Target: a DUF1963 domain-containing protein from an unclassified *Sphingomonas*, possibly one domain of a longer chain. MLSIRDTPALHRALNTALPPDLRNLLIRRSEQVTGQGDYDFADLAHFIVIEPDDTVPALEREAGVPLTTDPCFEFIERHPGGWLEAVMILSDDGFGLAFFLPDDALDPQLRSLFD

Starting binder, an antibody Fv with a heavy-chain and a light-chain variable domain: VH: QVQLTESGPGLVAPSQSLSITCTVSGFSLTDKGVHWVRQPPGKGLEWLVVIRKNGKKFYNSALKSRLSISKDNSKSQVFLKMNSLQTDDTAMYYCARGSTMDYWGQGTTLTVSS VL: DIELTQSPATLSVTPGDSVSLSCRASQSVSQVLHWYQQKSHESPRLLIKYAKELESGIPSRFSGSGSGTDFTLSINSVETEDFGMYFCQQNLGLPPTFGGGTKLEIK

In silico complex, binder last:
């Protein structure tokens, strides 16, 4: 998984070989959330990019929330290139946890958590 | 029952400072953030600032040099200060709870006039 | 800043009509869009959160739809208490921004 908790982590993720549609999505969302960099990413959001090798326990440890009980996402959105964005609102202050995942390249048990 | 109540001076001269208090009940300021939003007469809504439950603050960048926000969790009060008032700061001032602004106060009118 | 454009500016209807109010965002706000009602001399009231979720205590004749840039508030069979202003608001990007509003008035 790529876990993005702050601007340096975002830059490290963007320096990897990302699919173009995922790269563009991460850039667009981070700029929106931070007001074009006027605000600190670490205060506003946590992005997790799910990779094929990821396990539910590892994702739960990194996210700090359970994924295997009752509906936990405020919404799920489909994006170009076969990408899903699944968003939890972790507090009434609107701190967002967003998972980014391929629609069709994950273990079925893991993928089914995002239906 | 959740309530927010704004209190402020009503009428202020240009160049003076505004101080408005939002008093809350039915929830804790350690659990929810509070936004300030204003509405000029006959116009739309403009977001000013938020203070989050952890005390972190985010300002409308156009107004940031004139705004300050603070809170007292034990008194259930949020304080807005705006410096260098002009006539176009005349508006209804609201406080609102949380990122969805699910509860609003009734507002307090500020008139900036000489 | 993300601009929200509401249309129409004014909508004149008879009680019992069904209506749709539009909110368009200058860039995708995903589903982080909320709808508020403001009656004359009152503060705003949350109706719909996250594009589609009906707030507790709001009548079921209100519903929301949309994602990305195009959003709709629908009122099935308008009642006399529904006349007033309706605002959309996005909070995906900072700063949070509001639409200019739609006035729902009696025909």
């Amino acid at each position: 998984m790529l876990s993005i908790r702050d601007t340096p982590a975002l830059h490290r993720a963007l320096n990897t070989a990302l699919p173009p549609d995922l790269r563009n999505l991460l850039i667009r969302r981070s700029e929106q959330v931070t007001g074009q960099g006027d605000y600190d990413f670490a205060d506003l959001a946590h992005f997790i990019v799910i990779e094929p090798d990821d396990t539910v326990p590892a994702l739960e440890r990194e996210a700090g929330v359970p994924l295997t009980t009752d509906p936990c996402f405020e919404f799920i959105e489909r994006h170009p290139g076969g990408w899903l964005e699944a968003v939890m609102i972790l507090s009434d202050d609107g701190f967002g946890l967003a998972f980014f995942l391929p629609d069709d390249a994950l273990d079925p048990q893991l993928r089914s958590l995002f239906d | 029952q959740v309530q927010l109540t704004e209190s402020g001076p009503g009428l202020v001269a240009p160049s003076q400072s505004l101080s408005i208090t939002c008093t809350v009940s039915g929830f804790s300021l350690t659990d929810k953030g509070v936004h300030w939003v204003r509405q000029p007469p006959g116009k739309g809504l403009e977001w000013l600032v938020v203070i989050r439950k952890n005390g972190k603050k985010f300002y409308n960048s156009a107004l940031k040099s004139r705004l300050s926000i603070s809170k007292d969790n034990s008194k259930s009060q949020v304080f807005l200060k705006m410096n260098s008032l002009q006539t176009d700061d005349t508006a209804m001032y609201y406080c609102a709870r949380g990122s969805t602004m699910d509860y609003w106060g009734q507002g307090t009118t500020l008139t900036v006039s000489s | 800043d993300i601009e929200l454009t509401q249309s129409p500016a004014t909508l004149s209807v008879t009680p019992g009509d069904s209506v749709s109010l539009s909110c368009r965002a200058s860039q995708s706000v995903s589903q982080v869009l909320h709808w508020y009602q403001q009656k004359s001399h009152e503060s705003p009231r949350l109706l719909i959160k996250y594009a589609k979720e009906l707030e507790s205590g709001i009548p079921s004749r209100f519903s929301g739809s949309g994602s990305g840039t195009d959003f709709t508030l629908s009122i099935n069979s308008v009642e006399t208490e529904d006349f007033g202003m309706y605002f959309c608001q996005q909070n995906l990007g900072l700063p949070p921004t509001f639409g200019g509003g739609t006035k729902l008035e009696i025909k």

Residues are numbered sequentially along each chain as shown. Every structure and every binding effect described here is computed, not measured, so read each one as a prediction.

### Trial 1: heavy-chain Lys32Asn

This replacement sits in the first heavy-chain loop, CDR-H1. The original Lys32 lies against the target's Asp92 and forms a salt bridge with it.

Heavy-chain Lys32Asn: a better binder, by prediction. It is carried forward into the parent sequence. Asn32 still contacts Asp92, now through a hydrogen bond instead of a salt bridge. A shorter, uncharged side chain may suit this spot better than a long charged one, though the contacts alone don't show why.

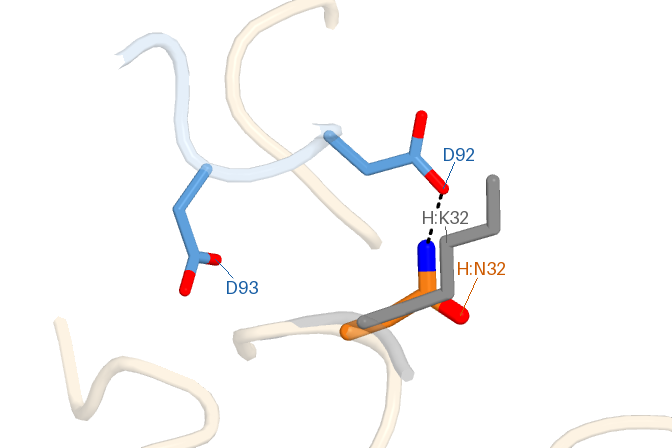
Heavy-chain Lys32Asn beside the target's Asp92 and Asp93, with the old side chain in gray, the new one in orange and the target's residues in blue. Throughout, dashed lines are the polar contacts of just the one model drawn; some don't hold up in repeat predictions, and the text doesn't count them.

### Trial 2: heavy-chain Gly33Pro

Next door in CDR-H1, the backbone of Gly33 hydrogen-bonds to the target's Asp93.

The binder bearing Gly33Pro is predicted to stick to the target worse than the parent sequence, so glycine stays. Pro33 touches both Asp92 and Asp93, but the backbone hydrogen bond is gone, and heavy-chain Ser99 loses its contact with Asp93. Proline is rigid, and the added contact probably doesn't repay what the loop gives up.

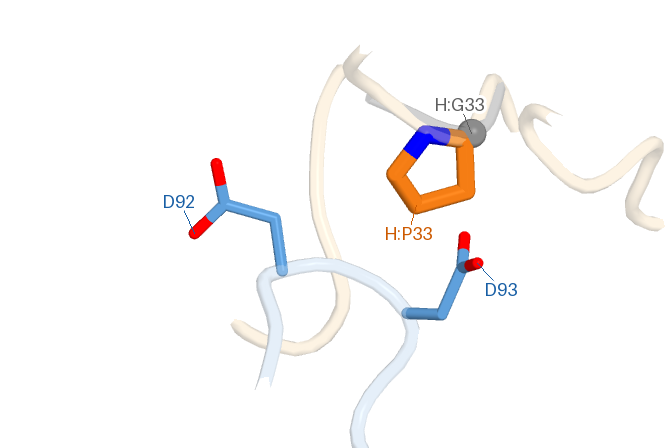
Heavy-chain Gly33Pro, drawn with the target's Asp92 and Asp93.

### Trial 3: heavy-chain Asn32Lys / light-chain Gln31Lys

One replacement restores the original lysine in CDR-H1, where Asn32 hydrogen-bonds to the target's Asp92. The other is in the first light-chain loop, CDR-L1, where Gln31 rests on the target's Phe75.

Under this pair, predicted affinity for the target goes down, and neither replacement is kept. Lys32 regains its salt bridge with Asp92, while light-chain Lys31 still only touches Phe75. The heavy-chain half fits the first trial, where lysine was also the weaker choice, but the pair can't say how much each change costs.

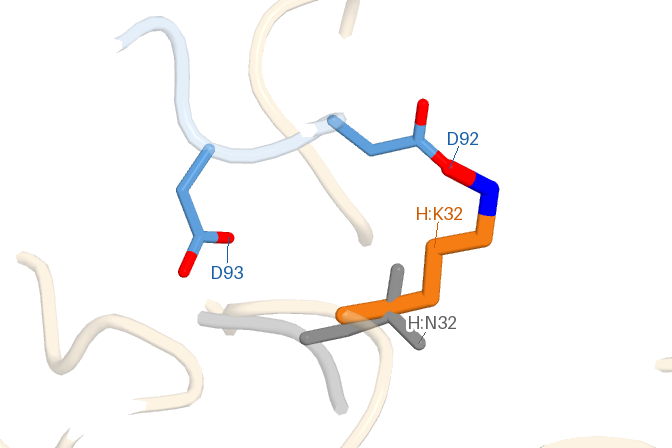
Heavy-chain Asn32Lys near the target's Asp92 and Asp93.

### Trial 4: light-chain Leu92Tyr

Leu92 is in the third light-chain loop, CDR-L3, where it lies against the target's Arg29.

Light-chain Leu92Tyr: a far worse binder, by prediction. The parent sequence keeps its leucine. The model finds no placement for this variant that it can trust, so there are no new contacts to interpret. Tyrosine is bulkier and carries a polar hydroxyl, and either feature might be unwelcome here.

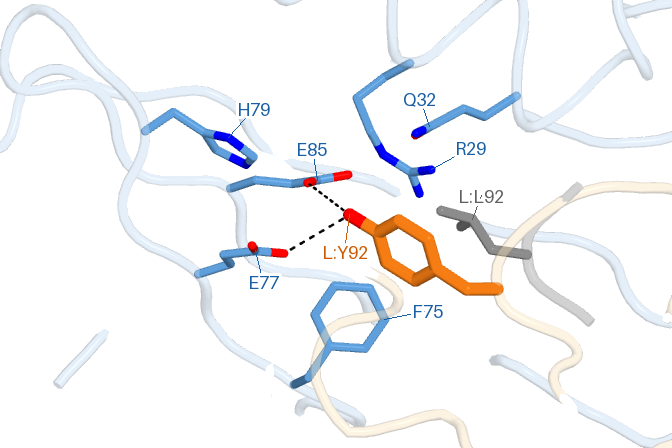
Light-chain Leu92Tyr with the target's Arg29, Gln32, Phe75, Glu77, His79 and Glu85.

### Trial 5: light-chain Glu53Lys

Glu53, in the second light-chain loop, CDR-L2, sits near the target's Glu74, so two negative charges face each other.

The binder bearing Glu53Lys is predicted to stick to the target about as well as the parent sequence, and it is not carried forward. Lys53 turns the repulsion into a salt bridge with Glu74 and adds a side-chain hydrogen bond to that residue's backbone. On paper this looks like a gain, and the contacts don't explain why none appears.

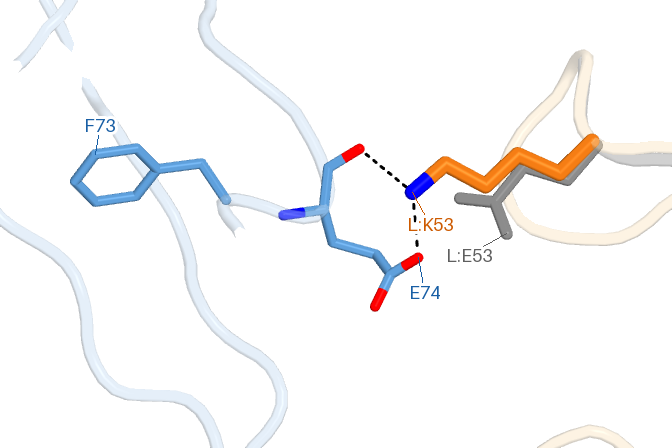
Light-chain Glu53Lys alongside the target's Phe73 and Glu74.

### Trial 6: light-chain Leu92Pro

Back in CDR-L3, Leu92 still lies against the target's Arg29.

Under Leu92Pro, predicted affinity for the target drops sharply, and leucine remains. Again the model offers no reliable placement. Proline is smaller than tyrosine, so excess bulk can't be the whole story at this position. Its rigid ring may disturb the loop instead.

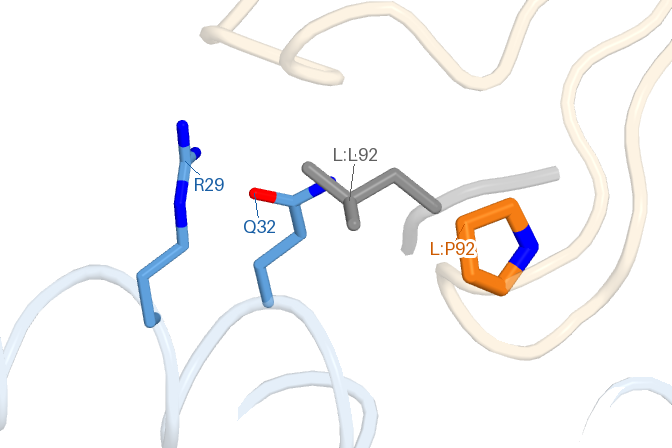
Light-chain Leu92Pro with the target's Arg29 and Gln32.

### Trial 7: heavy-chain Lys53Glu / light-chain Leu94Tyr

In the second heavy-chain loop, CDR-H2, the backbone of Lys53 hydrogen-bonds to the target's Asp93. In CDR-L3, Leu94 pairs backbone to backbone with Gln32 and covers Tyr39 and Leu44.

Heavy-chain Lys53Glu with light-chain Leu94Tyr: a worse binder, by prediction, and both are dropped. Glu53 places a negative charge near Asp93. Tyr94 still touches Tyr39 and Leu44 but loses the backbone pairing. Heavy-chain Arg52 gains a salt bridge with Asp93, evidently not enough to compensate. Either replacement could be responsible.

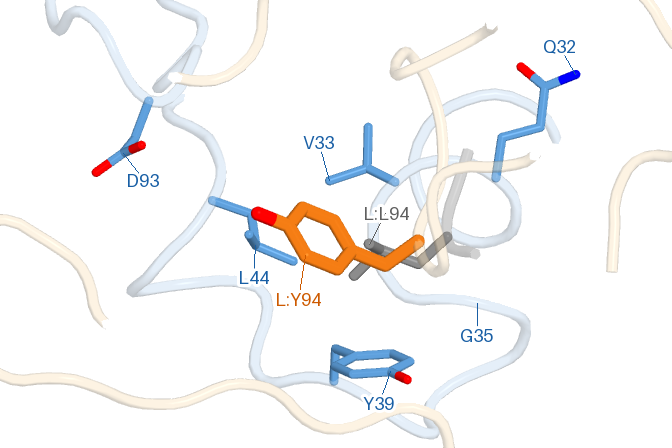
Light-chain Leu94Tyr with the target's Gln32, Val33, Gly35, Tyr39, Leu44 and Asp93.

### Trial 8: heavy-chain Phe58Trp

Phe58, also in CDR-H2, covers the target's Tyr39 and Leu44.

The binder bearing Phe58Trp is predicted to hold the target about as well as the parent sequence, which keeps its phenylalanine. Trp58 touches the same two residues and reaches Asp43 as well. Both side chains are large and aromatic, which may be why the exchange makes so little difference.

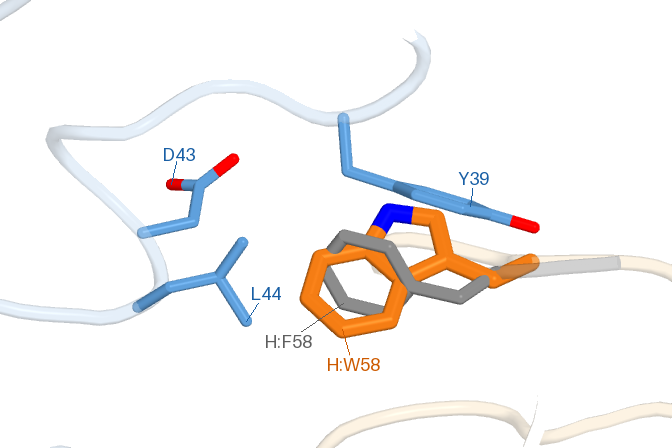
Heavy-chain Phe58Trp against the target's Tyr39, Asp43 and Leu44.

### Trial 9: heavy-chain Arg52Trp

The side chain of Arg52, in CDR-H2, hydrogen-bonds to the backbone of the target's Asp43 and Asp93.

Under Arg52Trp, predicted affinity for the target goes up, and tryptophan joins the parent sequence. Those hydrogen bonds disappear, along with a positive charge near two aspartates. In return, Trp52 spreads over Asp43, Leu44, Asp93 and Phe95. Its broad aromatic surface probably suits Leu44 and Phe95 better than arginine did.

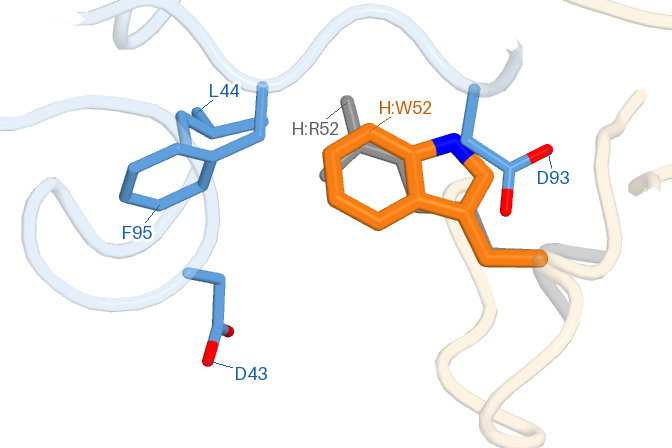
Heavy-chain Arg52Trp among the target's Asp43, Leu44, Asp93 and Phe95.

### Trial 10: light-chain Ser30Asp

Ser30, in CDR-L1, hydrogen-bonds to the target's Arg29 and Glu77 and touches Phe75.

Light-chain Ser30Asp: a better binder, by prediction, and the new parent sequence. Asp30 forms a salt bridge with Arg29, but it also sits near the like charges of Glu77 and Glu85. The attraction to Arg29 presumably outweighs that repulsion.

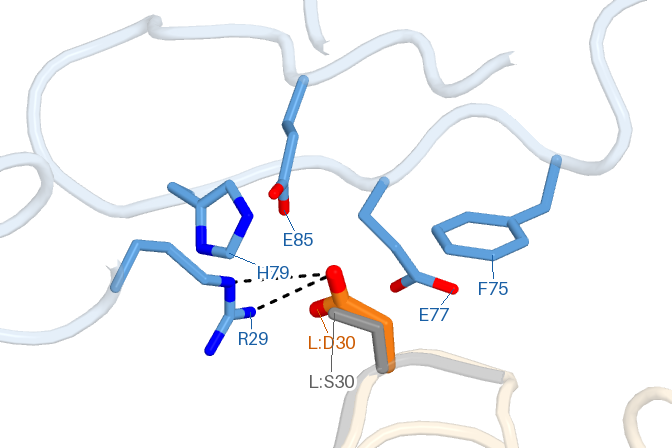
Light-chain Ser30Asp with the target's Arg29, Phe75, Glu77, His79 and Glu85.

### Trial 11: heavy-chain Trp52Gln / light-chain Asp30Tyr

Both of the latest additions are exchanged together. Trp52 now covers the target's Leu44, Asp93 and Phe95, while Asp30 holds its salt bridge with Arg29.

The binder bearing this pair is predicted to stick to the target far worse than the parent sequence, and neither replacement is kept. Gln52 touches only Asp93. Tyr30 gains plenty, including a hydrogen bond to Glu85, but gives up the salt bridge. Losing the aromatic cover over Leu44 and Phe95 may matter, though the two effects can't be separated.

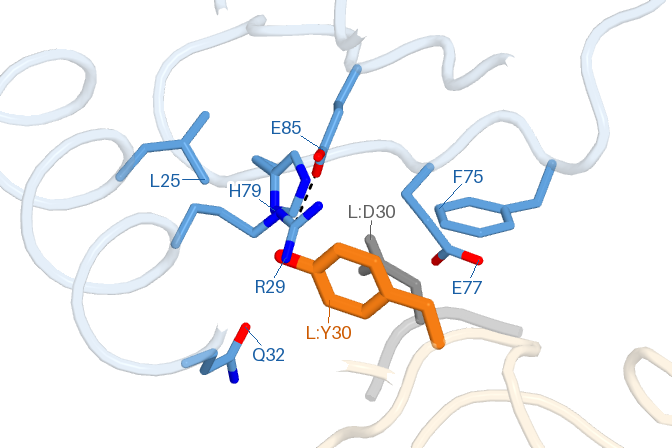
Light-chain Asp30Tyr with the target's Leu25, Arg29, Gln32, Phe75, Glu77, His79 and Glu85.

### Trial 12: heavy-chain Phe58Trp / light-chain Leu94Glu

Phe58 and Leu94 both cover the target's Tyr39 and Leu44. Leu94 also pairs backbone to backbone with Gly35 in this parent.

Under this pair, predicted affinity for the target falls steeply, and both originals stay. The model gives no dependable placement. Since Phe58Trp alone made little difference in an earlier parent, suspicion falls on Glu94, whose charge is a poor match for Leu44. That remains an inference.

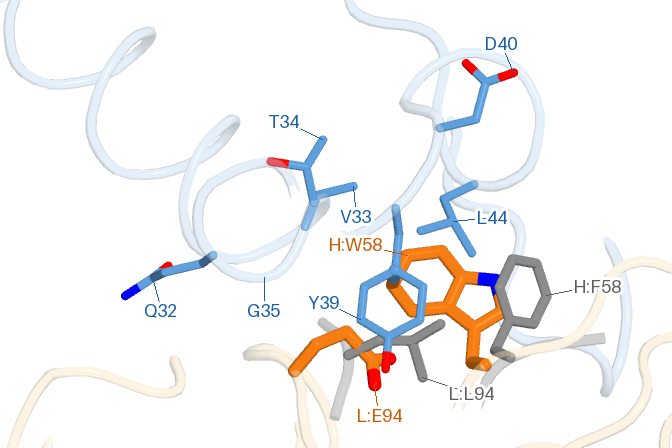
Light-chain Leu94Glu and heavy-chain Phe58Trp with the target's Gln32, Val33, Thr34, Gly35, Tyr39, Asp40 and Leu44.

### Trial 13: light-chain Leu92Phe

Leu92 again, in contact with the target's Arg29.

Light-chain Leu92Phe: a far worse binder, by prediction, so leucine holds its place. No trustworthy placement emerges. Phenylalanine lacks tyrosine's hydroxyl, so polarity alone can't account for the aromatic failures here. The shape of the ring is a likelier obstacle.

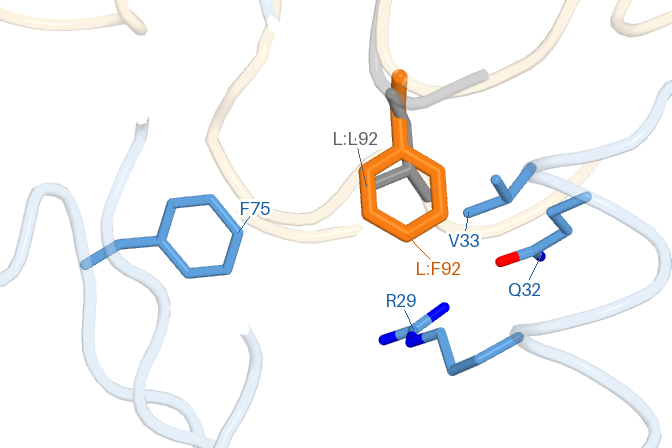
Light-chain Leu92Phe with the target's Arg29, Gln32, Val33 and Phe75.

### Trial 14: light-chain Gly93His

Gly93, in CDR-L3, sits close to the target's Gln32 and Val33 but makes little contact with them.

The binder bearing Gly93His is predicted to stick to the target far worse than the parent sequence, which keeps glycine. The model can't place the variant with confidence. Histidine adds a sizeable side chain where there was none, and there may be no room for it.

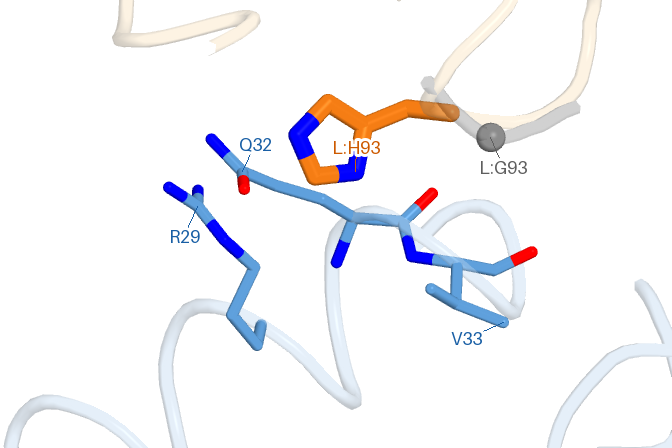
Light-chain Gly93His, laid onto the earlier design's pose, with the target's Arg29, Gln32 and Val33.

### Trial 15: light-chain Tyr50Lys

Tyr50, in CDR-L2, rests on the target's Glu74 and Ile89.

Under Tyr50Lys, predicted affinity for the target falls a long way, and tyrosine stays. Lys50 forms a salt bridge with Glu74 but leaves Ile89 uncovered. Contacts elsewhere go too, including the one between heavy-chain Ser99 and Asp93. A charge pair seems a poor substitute for tyrosine's aromatic surface.

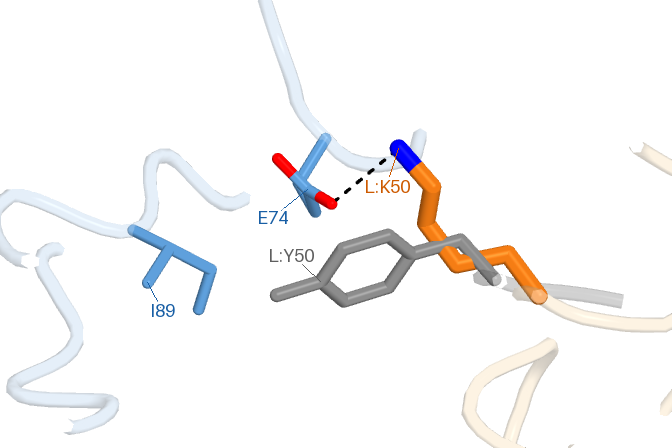
Light-chain Tyr50Lys with the target's Glu74 and Ile89.

### Trial 16: heavy-chain Ser99His / light-chain Asp30Met

Ser99, in the third heavy-chain loop, CDR-H3, pairs backbone to backbone with the target's Asp92, and its side chain hydrogen-bonds to that residue's backbone. Asp30 holds its salt bridge with Arg29, near Glu77 and Glu85.

Heavy-chain Ser99His with light-chain Asp30Met: a better binder, by prediction, and both are carried forward. His99 keeps the backbone pairing and touches Asp93 and Gly94. Met30 gives up the salt bridge but reaches Arg29, Phe75, Ile76, Glu77, Glu85 and Val87. Its flexible, nonpolar side chain probably suits Phe75, Ile76 and Val87, though the pair doesn't reveal which replacement helps.

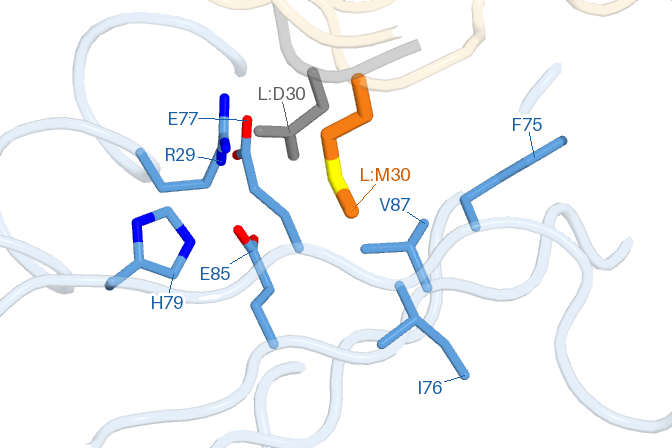
Light-chain Asp30Met with the target's Arg29, Phe75, Ile76, Glu77, His79, Glu85 and Val87.

### The best design

The last parent sequence is the overall best, predicted to bind far better than the start. It carries heavy-chain Lys32Asn, Arg52Trp and Ser99His, and light-chain Ser30Met.

Best design: VH: QVQLTESGPGLVAPSQSLSITCTVSGFSLTDNGVHWVRQPPGKGLEWLVVIWKNGKKFYNSALKSRLSISKDNSKSQVFLKMNSLQTDDTAMYYCARGHTMDYWGQGTTLTVSS VL: DIELTQSPATLSVTPGDSVSLSCRASQSVMQVLHWYQQKSHESPRLLIKYAKELESGIPSRFSGSGSGTDFTLSINSVETEDFGMYFCQQNLGLPPTFGGGTKLEIK

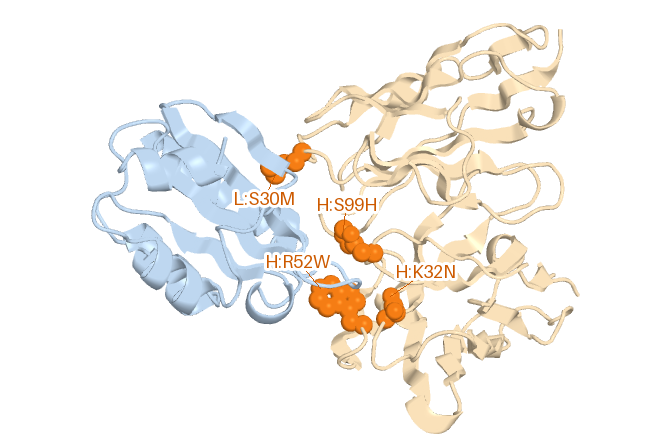
The whole final complex, with the target in pale blue, the binder in pale orange and the side chains that differ from the start as orange spheres.

### What this target wants from a binder

The predictions favor a heavy chain that works along the target's Asp92–Phe95 loop. Position 52 wants a broad aromatic side chain: tryptophan beats arginine, and glutamine fares badly, though only in a pair. Position 58 accepts phenylalanine or tryptophan. Position 33 prefers glycine to proline, and position 32 prefers asparagine to lysine, although Asn32 shows no notable contact in the final model. Histidine at 99 is promising but untested alone.

On the light chain, position 92 wants leucine, as tyrosine, phenylalanine and proline all fail badly. Glycine suits 93, and tyrosine at 50 is far better than lysine. Leucine at 94 looks valuable, though it was only replaced alongside other residues. At position 30, aspartate improves on serine, and methionine does well in company with His99.

Above all, the predictions warn against trading nonpolar or aromatic cover for a salt bridge. New charge pairs with Asp92 or Glu74 brought no gain in any trial, and Asp30's bond to Arg29 is the one that did.